# Fitting an antibody to a Chryseobacterium protein, one side chain at a time

How do you bind a surface where greasy side chains sit among charges of both signs? Covering the nonpolar parts releases water, but any charged group covered along with them needs a new partner. That is the problem at this site on a chalcone isomerase domain-containing protein from Chryseobacterium. Every structure and binding effect described here is predicted by computation rather than measured.

The target: MKNVFMLALIFCASFCFAQKEDLKKTIKEESIGGSLDFTKTIEEKYSSAPFIRFGDILYNKKDFAILFWGAKVKHLGIESLDEAIKLWEEIHKKKLTKSENKALKTGFETKFE

The starting antibody Fv: VH: EVQLLESGGDLIQPGGSLRLSCAASGVTFSLGAMSWVRQAPGKGLEWVSIIYSRGRIDYADSVKGRFTISRDNSKNTLYLQMHSLRAEDTAVYYCARETHYVPMDVWGKGTTVTVSS VL: DIVMTQSPSFLSASVGDRVTITCRASQGVDDFLAWYQQKPGKAPKLLIQAASYLLSGVPSRFSGSGSGTEFTLTISSLQPEDFATYYCQQFESKPYTFGQGTKVEIK

Predicted complex (target, then binder):
């Protein structure tokens, strides 16, 4: 019993690690030009205004696309804001600006459903 | 067309209190943020305070604790309650508001506050 | 506080001149930058929001560019009604600071 539980935990940890790497790989592949790139949709939907309101804050269109990305990667299973930041910066090969960081944080921390 | 009209500016002694009003006119329903900005004689513009559509409030450090911004949506009126006035509060006070998601799009004509002995 | 520095502070120009005013932020403000025109005794008038978004009713001779820390307002062909003081303002971080202004005068 105890040894079977230990083996199940070891296999679960290994599967969780592999699944996490597959998740990050999928996010990297889909974030530019794919299903996780919200840039075009946001620009088309809000073409007539310089900003988009979410709560009390006005976001530019670029930042609102990042807000939405943050919400989606949280939903997909990215566990921490720090992970999401590192992943975003790796994908886009740049550091987040102050406003971009705020947008990502807001999206990642917003609860849907 | 939204128009803004400030009132309540006066000559007052240091330590005194004033309440400024900014009446909005026009048939535009708006949930946009409203702000106070001031301009001392011969000087540039200084942001004072903002009230957001859902009631969040921010102040410049120079007025925090002495000024209170509020809004009465039933009267389409923005207020600035000023206490403990100082000579450096002497300025023309403008209200400004967001329209159509454009911050500080519409401005009033200003009201003059003079703090002097 | 983010300090906004305009250059030049004063500018003398003739009708028809191309005018360029720069605004430099002490910290990055992305595109959260506005330009205002103010004539003596009048309230400021918003010309440009989000660094380059020209407001409705503002003449097309006005344009804005830049992001991060350096921004430019350009008037392609100065008109008599354009003699005024111009201010930039950042909206990225509180307090939402203005530049010191650029006064454009008749040469």
């Amino acid at each position: 019993m105890k040894n079977v539980f230990m083996l199940a935990l070891i296999f679960c940890a290994s599967f969780c690690f592999a699944q996490k790497e597959d998740l990050k790989k999928t996010i990297k592949e889909e974030s530019i030009g794919g299903s996780l790139d919200f840039t075009k949709t946001i620009e088309e939907k809000y073409s007539s205004a310089p900003f988009i309101r979410f709560g009390d804050i006005l976001y530019n269109k670029k930042d609102f696309a990042i807000l939405f990305w943050g919400a989606k990667v949280k939903h997909l299973g990215i566990e921490s804001l720090d992970e999401a930041i590192k992943l975003w910066e790796e994908i886009h090969k740049k550091k987040l600006t102050k406003s971009e960081n705020k947008a990502l944080k807001t999206g990642f921390e917003t609860k849907f459903e | 067309e939204v128009q803004l009209l400030e009132s309540g500016g006066d000559l007052i002694q240091p330590g005194g209190s004033l309440r400024l009003s900014c009446a909005a006119s026009g048939v535009t329903f708006s949930l946009g943020a409203m702000s106070w900005v001031r301009q001392a004689p011969g000087k540039g513009l200084e942001w004072v305070s903002i009230i957001y559509s859902r009631g969040r409030i921010d102040y410049a450090d120079s007025v925090k604790g002495r000024f209170t911004i509020s809004r009465d949506n039933s009267k389409n009126t923005l207020y600035l309650q000023m206490h403990s006035l100082r000579a450096e509060d002497t300025a023309v006070y403008y209200c400004a508001r967001e329209t159509h998601y454009v911050p500080m799009d519409v401005w009033g004509k200003g009201t003059t506050v003079t703090v002097s002995s | 506080d983010i300090v906004m520095t305009q250059s030049p502070s004063f500018l003398s120009a003739s009708v028809g001149d191309r005018v360029t005013i720069t605004c430099r932020a002490s910290q990055g403000v992305d595109d959260f930058l506005a330009w205002y025109q103010q004539k003596p005794g009048k309230a400021p008038k918003l010309l440009i929001q989000a660094a380059s978004y020209l407001l409705s009713g503002v003449p097309s001779r006005f344009s804005g560019s830049g992001s991060g820390t350096e921004f430019t307002l350009t008037i392609s062909s100065l008109q008599p009604e354009d003699f005024a003081t111009y201010y930039c303002q950042q909206f990225e971080s509180k307090p939402y600071t203005f530049g010191q202004g650029t006064k454009v005068e008749i040469k």

Numbering runs sequentially along each chain and follows no antibody scheme. Antibody residues are labelled heavy or light, and all others belong to the target.

At the start, both antibody chains gather around the target's nonpolar Pro50, Phe51 and Leu58. The heavy chain also meets Arg53 and Asp56, while the light chain reaches the helices carrying Lys62 and Lys98. This design is our first lead.

## Step 1: heavy V102R

With heavy V102R in place, the target is predicted to be engaged far worse than by the starting design. Heavy Val102, in CDR-H3, rests against the target's Pro50, whereas the arginine variant cannot be placed on the target with confidence. A long, charged side chain probably suits this nonpolar spot poorly, and the valine stays.

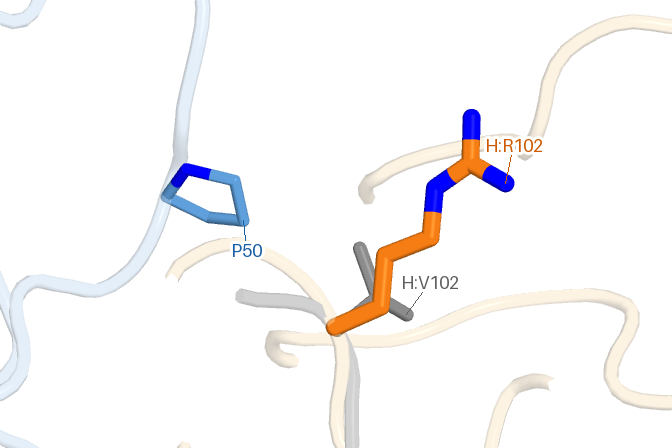
Heavy V102R beside Pro50, with the old side chain in gray, the new one in orange and the target in blue. These views use one predicted model apiece and draw its polar contacts as dashes; some don't hold up in repeat predictions, and the text doesn't count them.

## Step 2: heavy T99S

Once heavy T99S is made, the antibody is expected to grip the target more tightly than the starting design does. The CDR-H3 threonine has no steady contact, but heavy Ser99 and its neighbor heavy His100 both gain backbone hydrogen bonds to Arg53. Removing a methyl group may let the loop settle against that strand residue.

Elsewhere, heavy Tyr101 reaches Ala49 and light Gln27 hydrogen-bonds to Lys98, while heavy Arg54 loses its backbone bond to Asp56. This variant becomes the current lead.

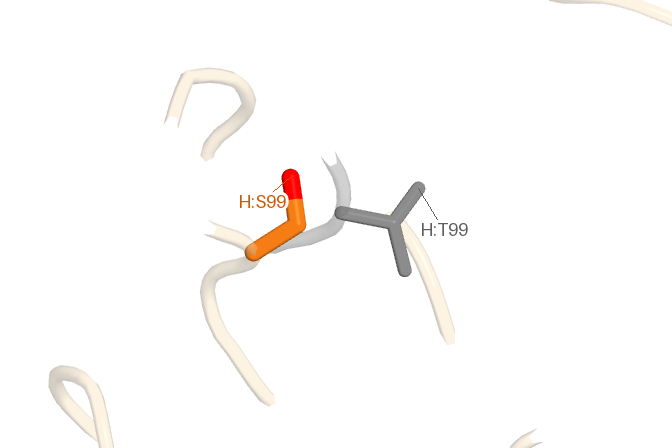
Heavy T99S, with no target residue near enough to be drawn.

## Step 3: light F32Y

Against the current lead, the light F32Y variant wins on predicted affinity by a wide margin. Light Phe32, in CDR-L1, lies against Phe51 and Ser99. Tyrosine keeps that packing, extends it to Tyr59, Asn60 and Asp63, and hydrogen-bonds to the Asn60 backbone and to Asp63. Light Glu92 also comes to rest on Ser99.

A hydroxyl can both donate and accept hydrogen bonds, which likely suits this boundary between nonpolar and polar surface. The substitution is carried forward alongside heavy T99S.

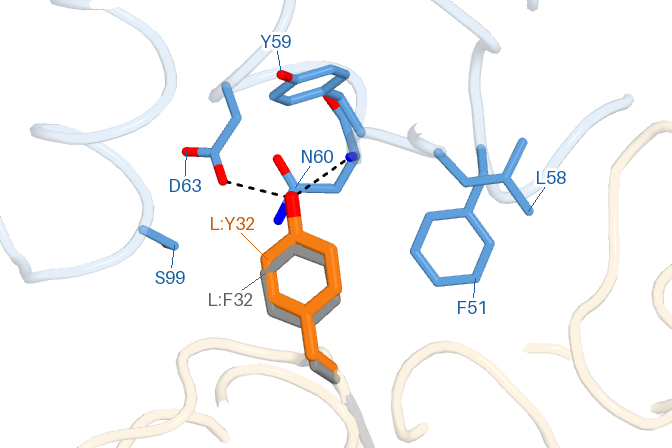
Light F32Y among the target's Phe51, Tyr59, Asn60, Asp63 and Ser99.

## Step 4: heavy Y52W

The computed binding outcome for heavy Y52W, compared with the current lead, is a large loss. Heavy Tyr52 in CDR-H2 covers Asp56 and Ile57, but tryptophan keeps only Asp56. Hydrogen bonds from heavy His100 to Arg53 and light Asp30 to Thr97 also disappear, suggesting that the bigger ring nudges the interface out of line. Tyrosine is retained.

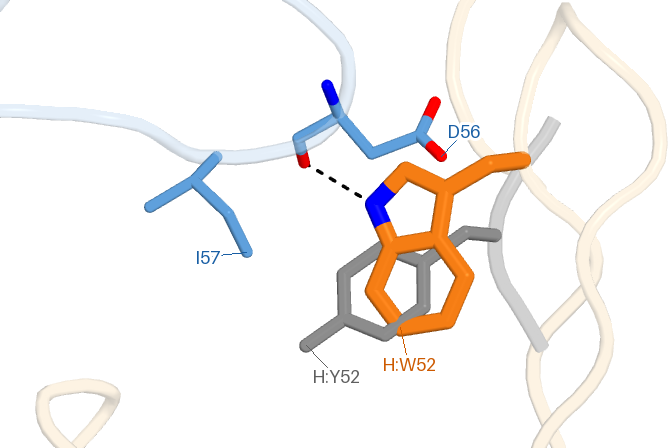
Heavy Y52W next to the target's Asp56 and Ile57.

## Step 5: light F91S

With light F91S in place, the modelled antibody engages the target less well than the current lead does. Light Phe91 in CDR-L3 packs against Phe51, while serine finds no lasting partner. Light Gln49 shifts from Phe51 to Pro50, and light Gln27 and light Asp30 lose their bonds to Lys98 and Thr97. Uncovering Phe51 is a likely cost, and the substitution is dropped.

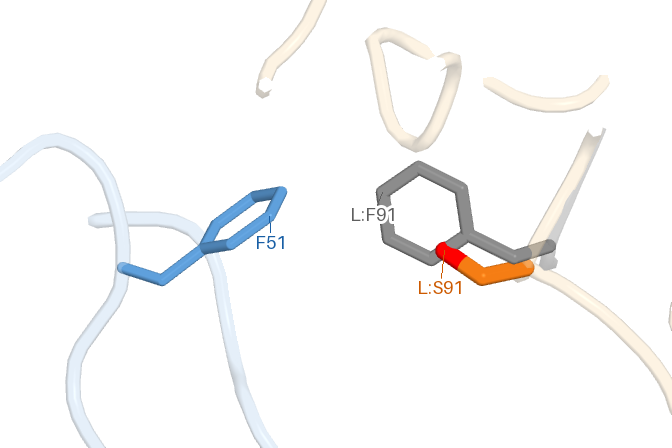
Light F91S and the target's Phe51.

## Step 6: heavy E98F

Once heavy E98F is made, the predicted grip is far looser than the current lead's. Heavy Glu98 in CDR-H3 forms a salt bridge with Arg53 and leans on Leu58. Phenylalanine only grazes Leu58, and the backbone bonds from heavy Ser99 and heavy His100 to Arg53 vanish too. The glutamate, which stays, may hold Arg53 where the loop can reach it.

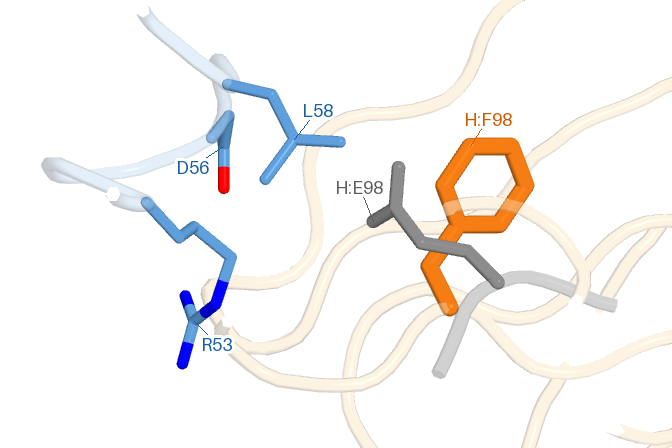
Heavy E98F with the target's Arg53, Asp56 and Leu58.

## Step 7: heavy E98T

Against the current lead, the heavy E98T variant loses badly on computed affinity. Threonine preserves the Leu58 packing and bonds to Arg53 through its backbone, while the neighboring backbone bonds are lost or rearranged. It cannot form a salt bridge, however, and neutral contacts seem a poor replacement for the charge. The lead is unchanged.

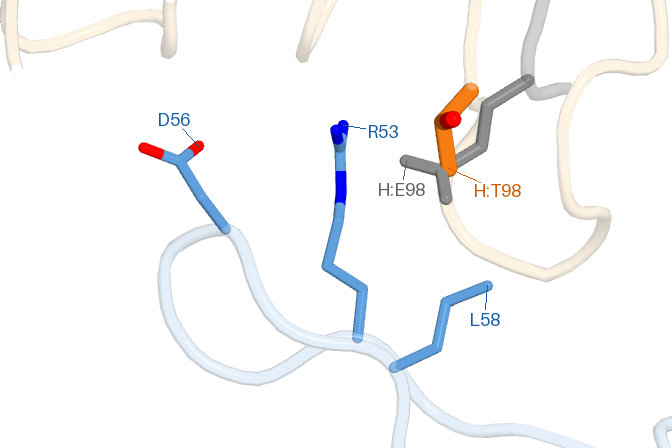
Heavy E98T with the target's Arg53, Asp56 and Leu58.

## Step 8: light D30H

For light D30H, the predicted binding outcome relative to the current lead is a steep loss. Light Asp30 in CDR-L1 pairs with Lys62 and hydrogen-bonds to Thr97 and Ser99, though it also sits near the acidic Asp63 and Glu100. With histidine, no reliable bound arrangement emerges. The aspartate's favorable contacts plausibly outweigh the repulsion, and it is kept.

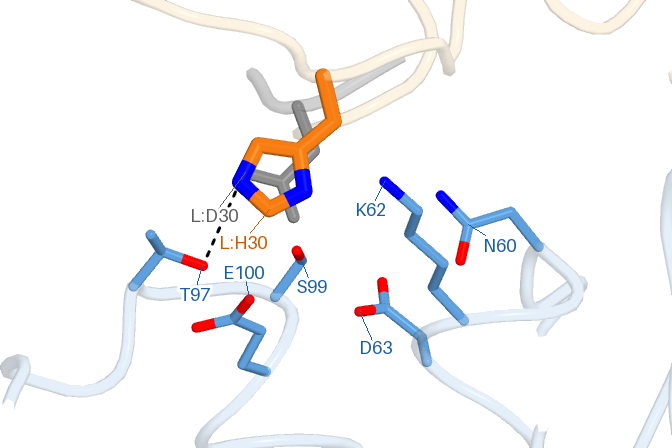
Light D30H amid the target's Lys62, Asp63, Thr97, Ser99 and Glu100.

## Step 9: heavy P103D

With heavy P103D in place, the target is expected to be engaged far worse than by the current lead. Heavy Pro103 in CDR-H3 nestles against Phe51 and Leu58. Aspartate holds neither, and heavy His100 lets go of Arg53. A carboxylate is costly to strip of water, which may explain its poor fit beside nonpolar residues. Proline stays.

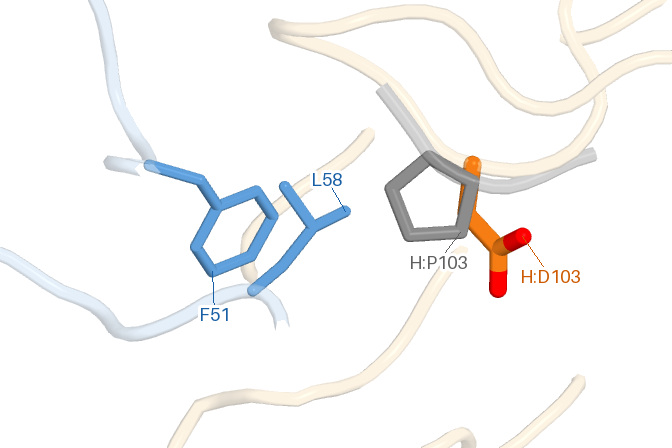
Heavy P103D near the target's Phe51 and Leu58.

## Step 10: heavy E98D

Once heavy E98D is made, the antibody is predicted to hold the target more loosely than the current lead does. Aspartate keeps the charge but is a methylene shorter, and the Arg53 salt bridge and Leu58 packing fade to glancing contacts. Reach appears to matter along with charge. Glutamate remains in the lead.

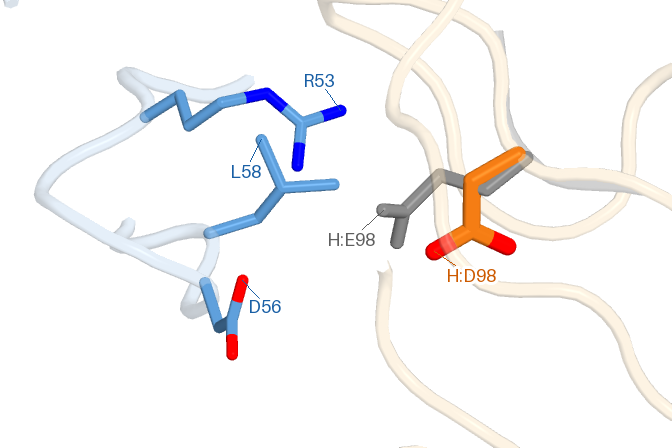
Heavy E98D with the target's Arg53, Asp56 and Leu58.

## Step 11: heavy Y101V

Against the current lead, the heavy Y101V variant roughly ties on predicted affinity. The CDR-H3 tyrosine lies on Ala49 and Pro50. Valine touches Ala49 and Phe51 instead, and light Tyr53 also picks up Ala49. This looks like an even trade of nonpolar packing, and the lead keeps its tyrosine.

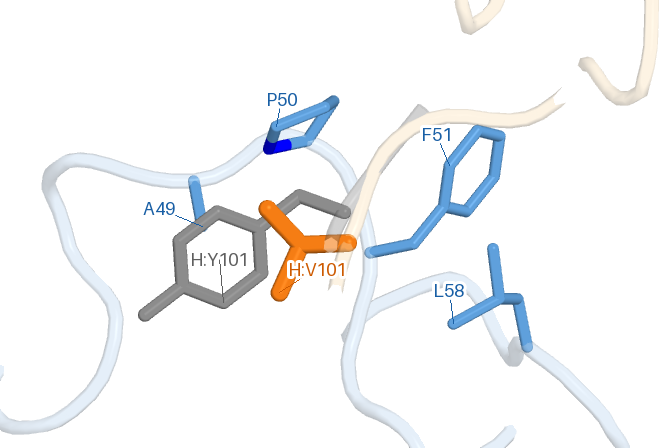
Heavy Y101V beside the target's Ala49, Pro50, Phe51 and Leu58.

## Step 12: heavy V102S

The modelled binding outcome for heavy V102S, set against the current lead, is a large loss. In this lead heavy Val102 only brushes Pro50 and Leu58, and serine brushes just Leu58. The bigger changes are nearby: heavy Pro103 comes off Phe51 and Leu58, and heavy His100 loses Arg53. Valine, which is kept, may help shape the loop in a way that neither serine nor arginine can.

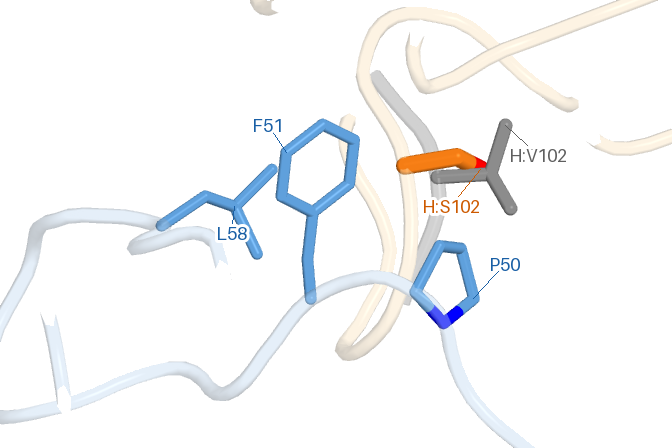
Heavy V102S near the target's Pro50, Phe51 and Leu58.

## Step 13: light Y32R

With light Y32R in place, predicted engagement is worse than with the current lead. Arginine forms a salt bridge with Asp63 but gives up the tyrosine's broad packing and its bond to the Asn60 backbone. Light Asp30 also loses its hydrogen bonds to Thr97 and Ser99. The charge pair apparently cannot replace a well-seated ring, and tyrosine stays.

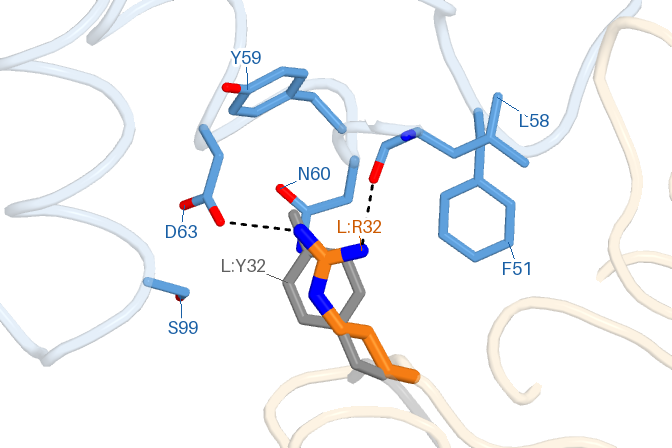
Light Y32R among the target's Phe51, Tyr59, Asn60, Asp63 and Ser99.

## Step 14: heavy R54S

Once heavy R54S is made, the antibody is expected to grip about as tightly as the current lead does. Heavy Arg54 in CDR-H2 lies across Gly55 and Asp56. Serine instead hydrogen-bonds to Asp56 through backbone and side chain, and heavy Arg56 gains a salt bridge to the same residue. These contacts seem to offset the lost packing, and the substitution is not carried forward.

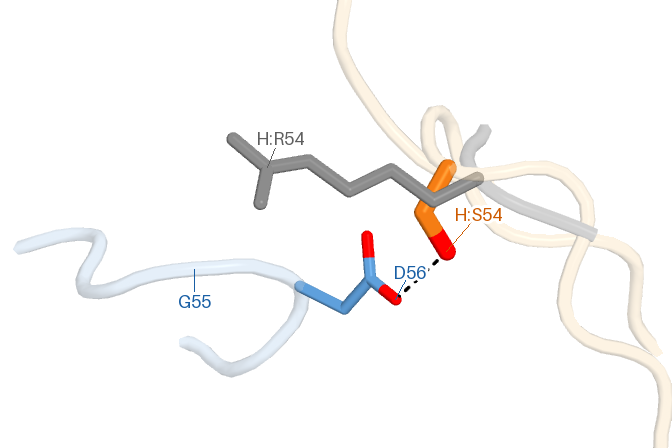
Heavy R54S beside the target's Gly55 and Asp56.

## Step 15: light E92L

Against the current lead, the light E92L variant loses by a long way on modelled affinity. Light Glu92 in CDR-L3 forms salt bridges with Lys98 and Lys102 and hydrogen-bonds to the Ser99 backbone. Leucine forfeits these, while keeping the packing on Lys98 and Ser99 and a backbone bond to Lys102. That points to the carboxylate as the valuable part, although heavy Pro103 also slips off Phe51. Glutamate is retained.

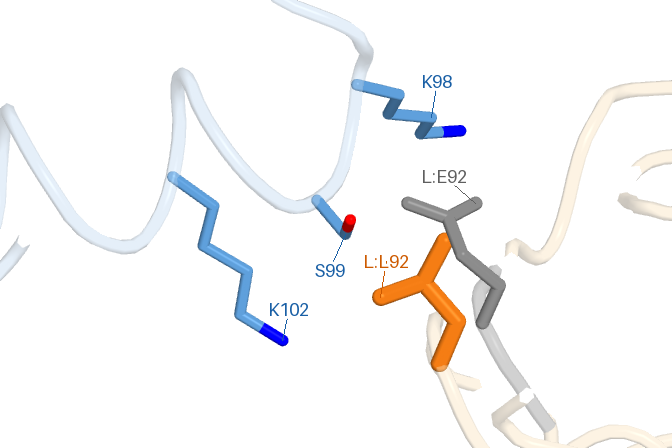
Light E92L with the target's Lys98, Ser99 and Lys102.

## Step 16: light Y53V

For light Y53V, the computed binding outcome relative to the current lead is a large loss. Light Tyr53 in CDR-L2 rests on Pro50, a common pairing of aromatic ring and proline. Valine seems too short to make steady contact. Heavy Pro103 also loses Phe51 and heavy His100 loses Arg53, so the effect may spread. The lead stands.

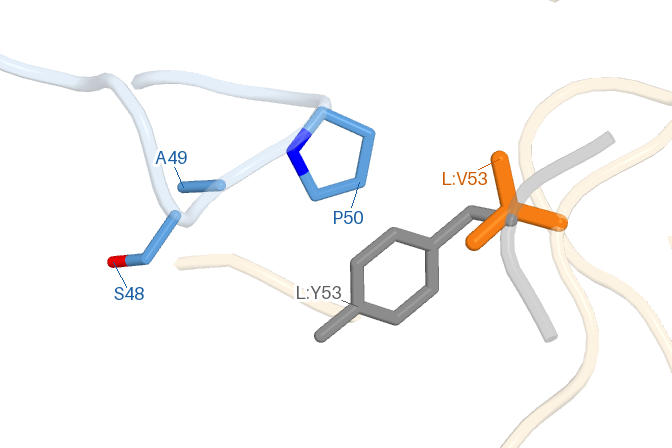
Light Y53V alongside the target's Ser48, Ala49 and Pro50.

## Step 17: heavy P103L

With heavy P103L in place, the target is predicted to be engaged far worse than by the current lead. Leucine is nonpolar, yet like aspartate it loses the proline's contacts with Phe51 and Leu58, and heavy His100 again releases Arg53. Together, these variants suggest that proline's compact ring and constrained backbone matter beyond simple greasiness. Leucine is set aside.

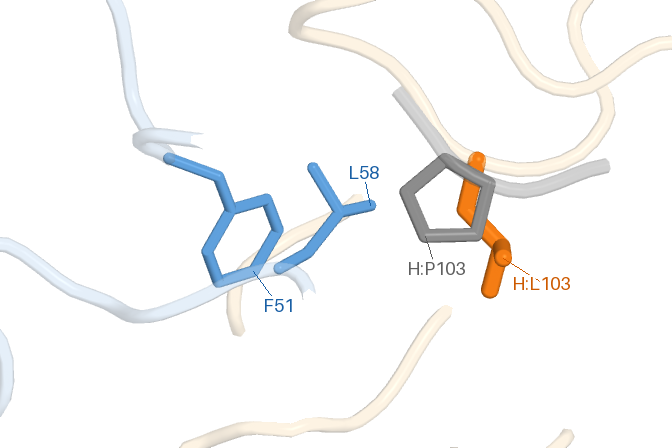
Heavy P103L near the target's Phe51 and Leu58.

## Step 18: light F91Y

Once light F91Y is made, the expected grip is far looser than the current lead's. Light Phe91 sits against Phe51, but the tyrosine variant yields no trustworthy complex, so there are no new contacts to explain the result. The added hydroxyl may lack room or a partner here. Phenylalanine stays.

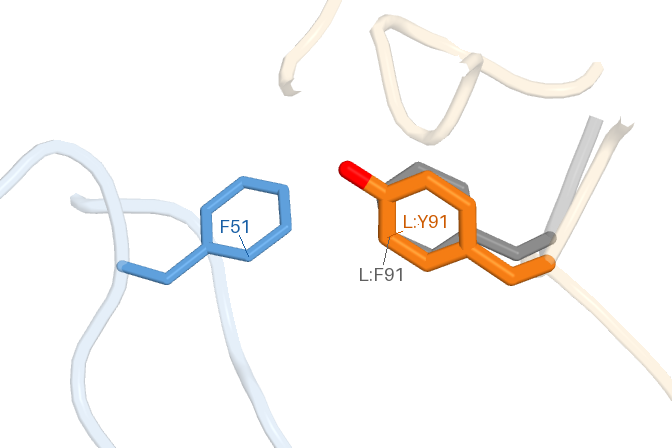
Light F91Y and the target's Phe51.

## What this target wants from a binder

The best design overall combines heavy T99S/light F32Y. It is predicted to bind far better than the start, with moderate confidence in the modelled interface.

Its sequence: VH: EVQLLESGGDLIQPGGSLRLSCAASGVTFSLGAMSWVRQAPGKGLEWVSIIYSRGRIDYADSVKGRFTISRDNSKNTLYLQMHSLRAEDTAVYYCARESHYVPMDVWGKGTTVTVSS VL: DIVMTQSPSFLSASVGDRVTITCRASQGVDDYLAWYQQKPGKAPKLLIQAASYLLSGVPSRFSGSGSGTEFTLTISSLQPEDFATYYCQQFESKPYTFGQGTKVEIK

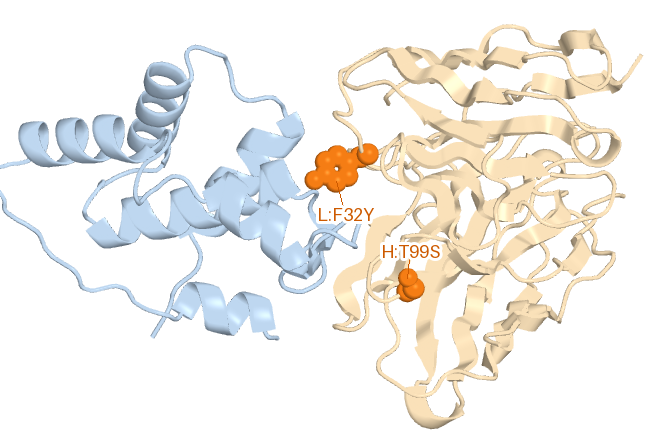
The whole final complex, with the target in pale blue, the antibody in pale orange and the heavy T99S/light F32Y side chains as orange spheres.

The predictions favor closely fitted rings over Pro50, Phe51 and Leu58: proline at heavy 103, phenylalanine at light 91 and tyrosine at light 53, with valine at heavy 102 apparently supporting the loop. At the polar edge of that patch they favor tyrosine at light 32, which packs on Phe51 while bonding to Asn60 and Asp63. Tyrosine is also preferred to tryptophan at heavy 52.

Around this core, they favor acids facing the target's basic residues: heavy Glu98 for Arg53, light Asp30 for Lys62, and light Glu92 for Lys98 and Lys102. A small serine at heavy 99 seems to help the CDR-H3 backbone meet Arg53. There is some freedom at heavy 54 and heavy 101, where serine and valine, respectively, find other contacts.

The changes to avoid, by these predictions, are neutralizing those acids, shortening heavy Glu98, putting polar side chains at heavy 102 and replacing heavy Pro103. Even a conservative swap depends on its surroundings: the hydroxyl favored at light 32 is strongly disfavored at light 91.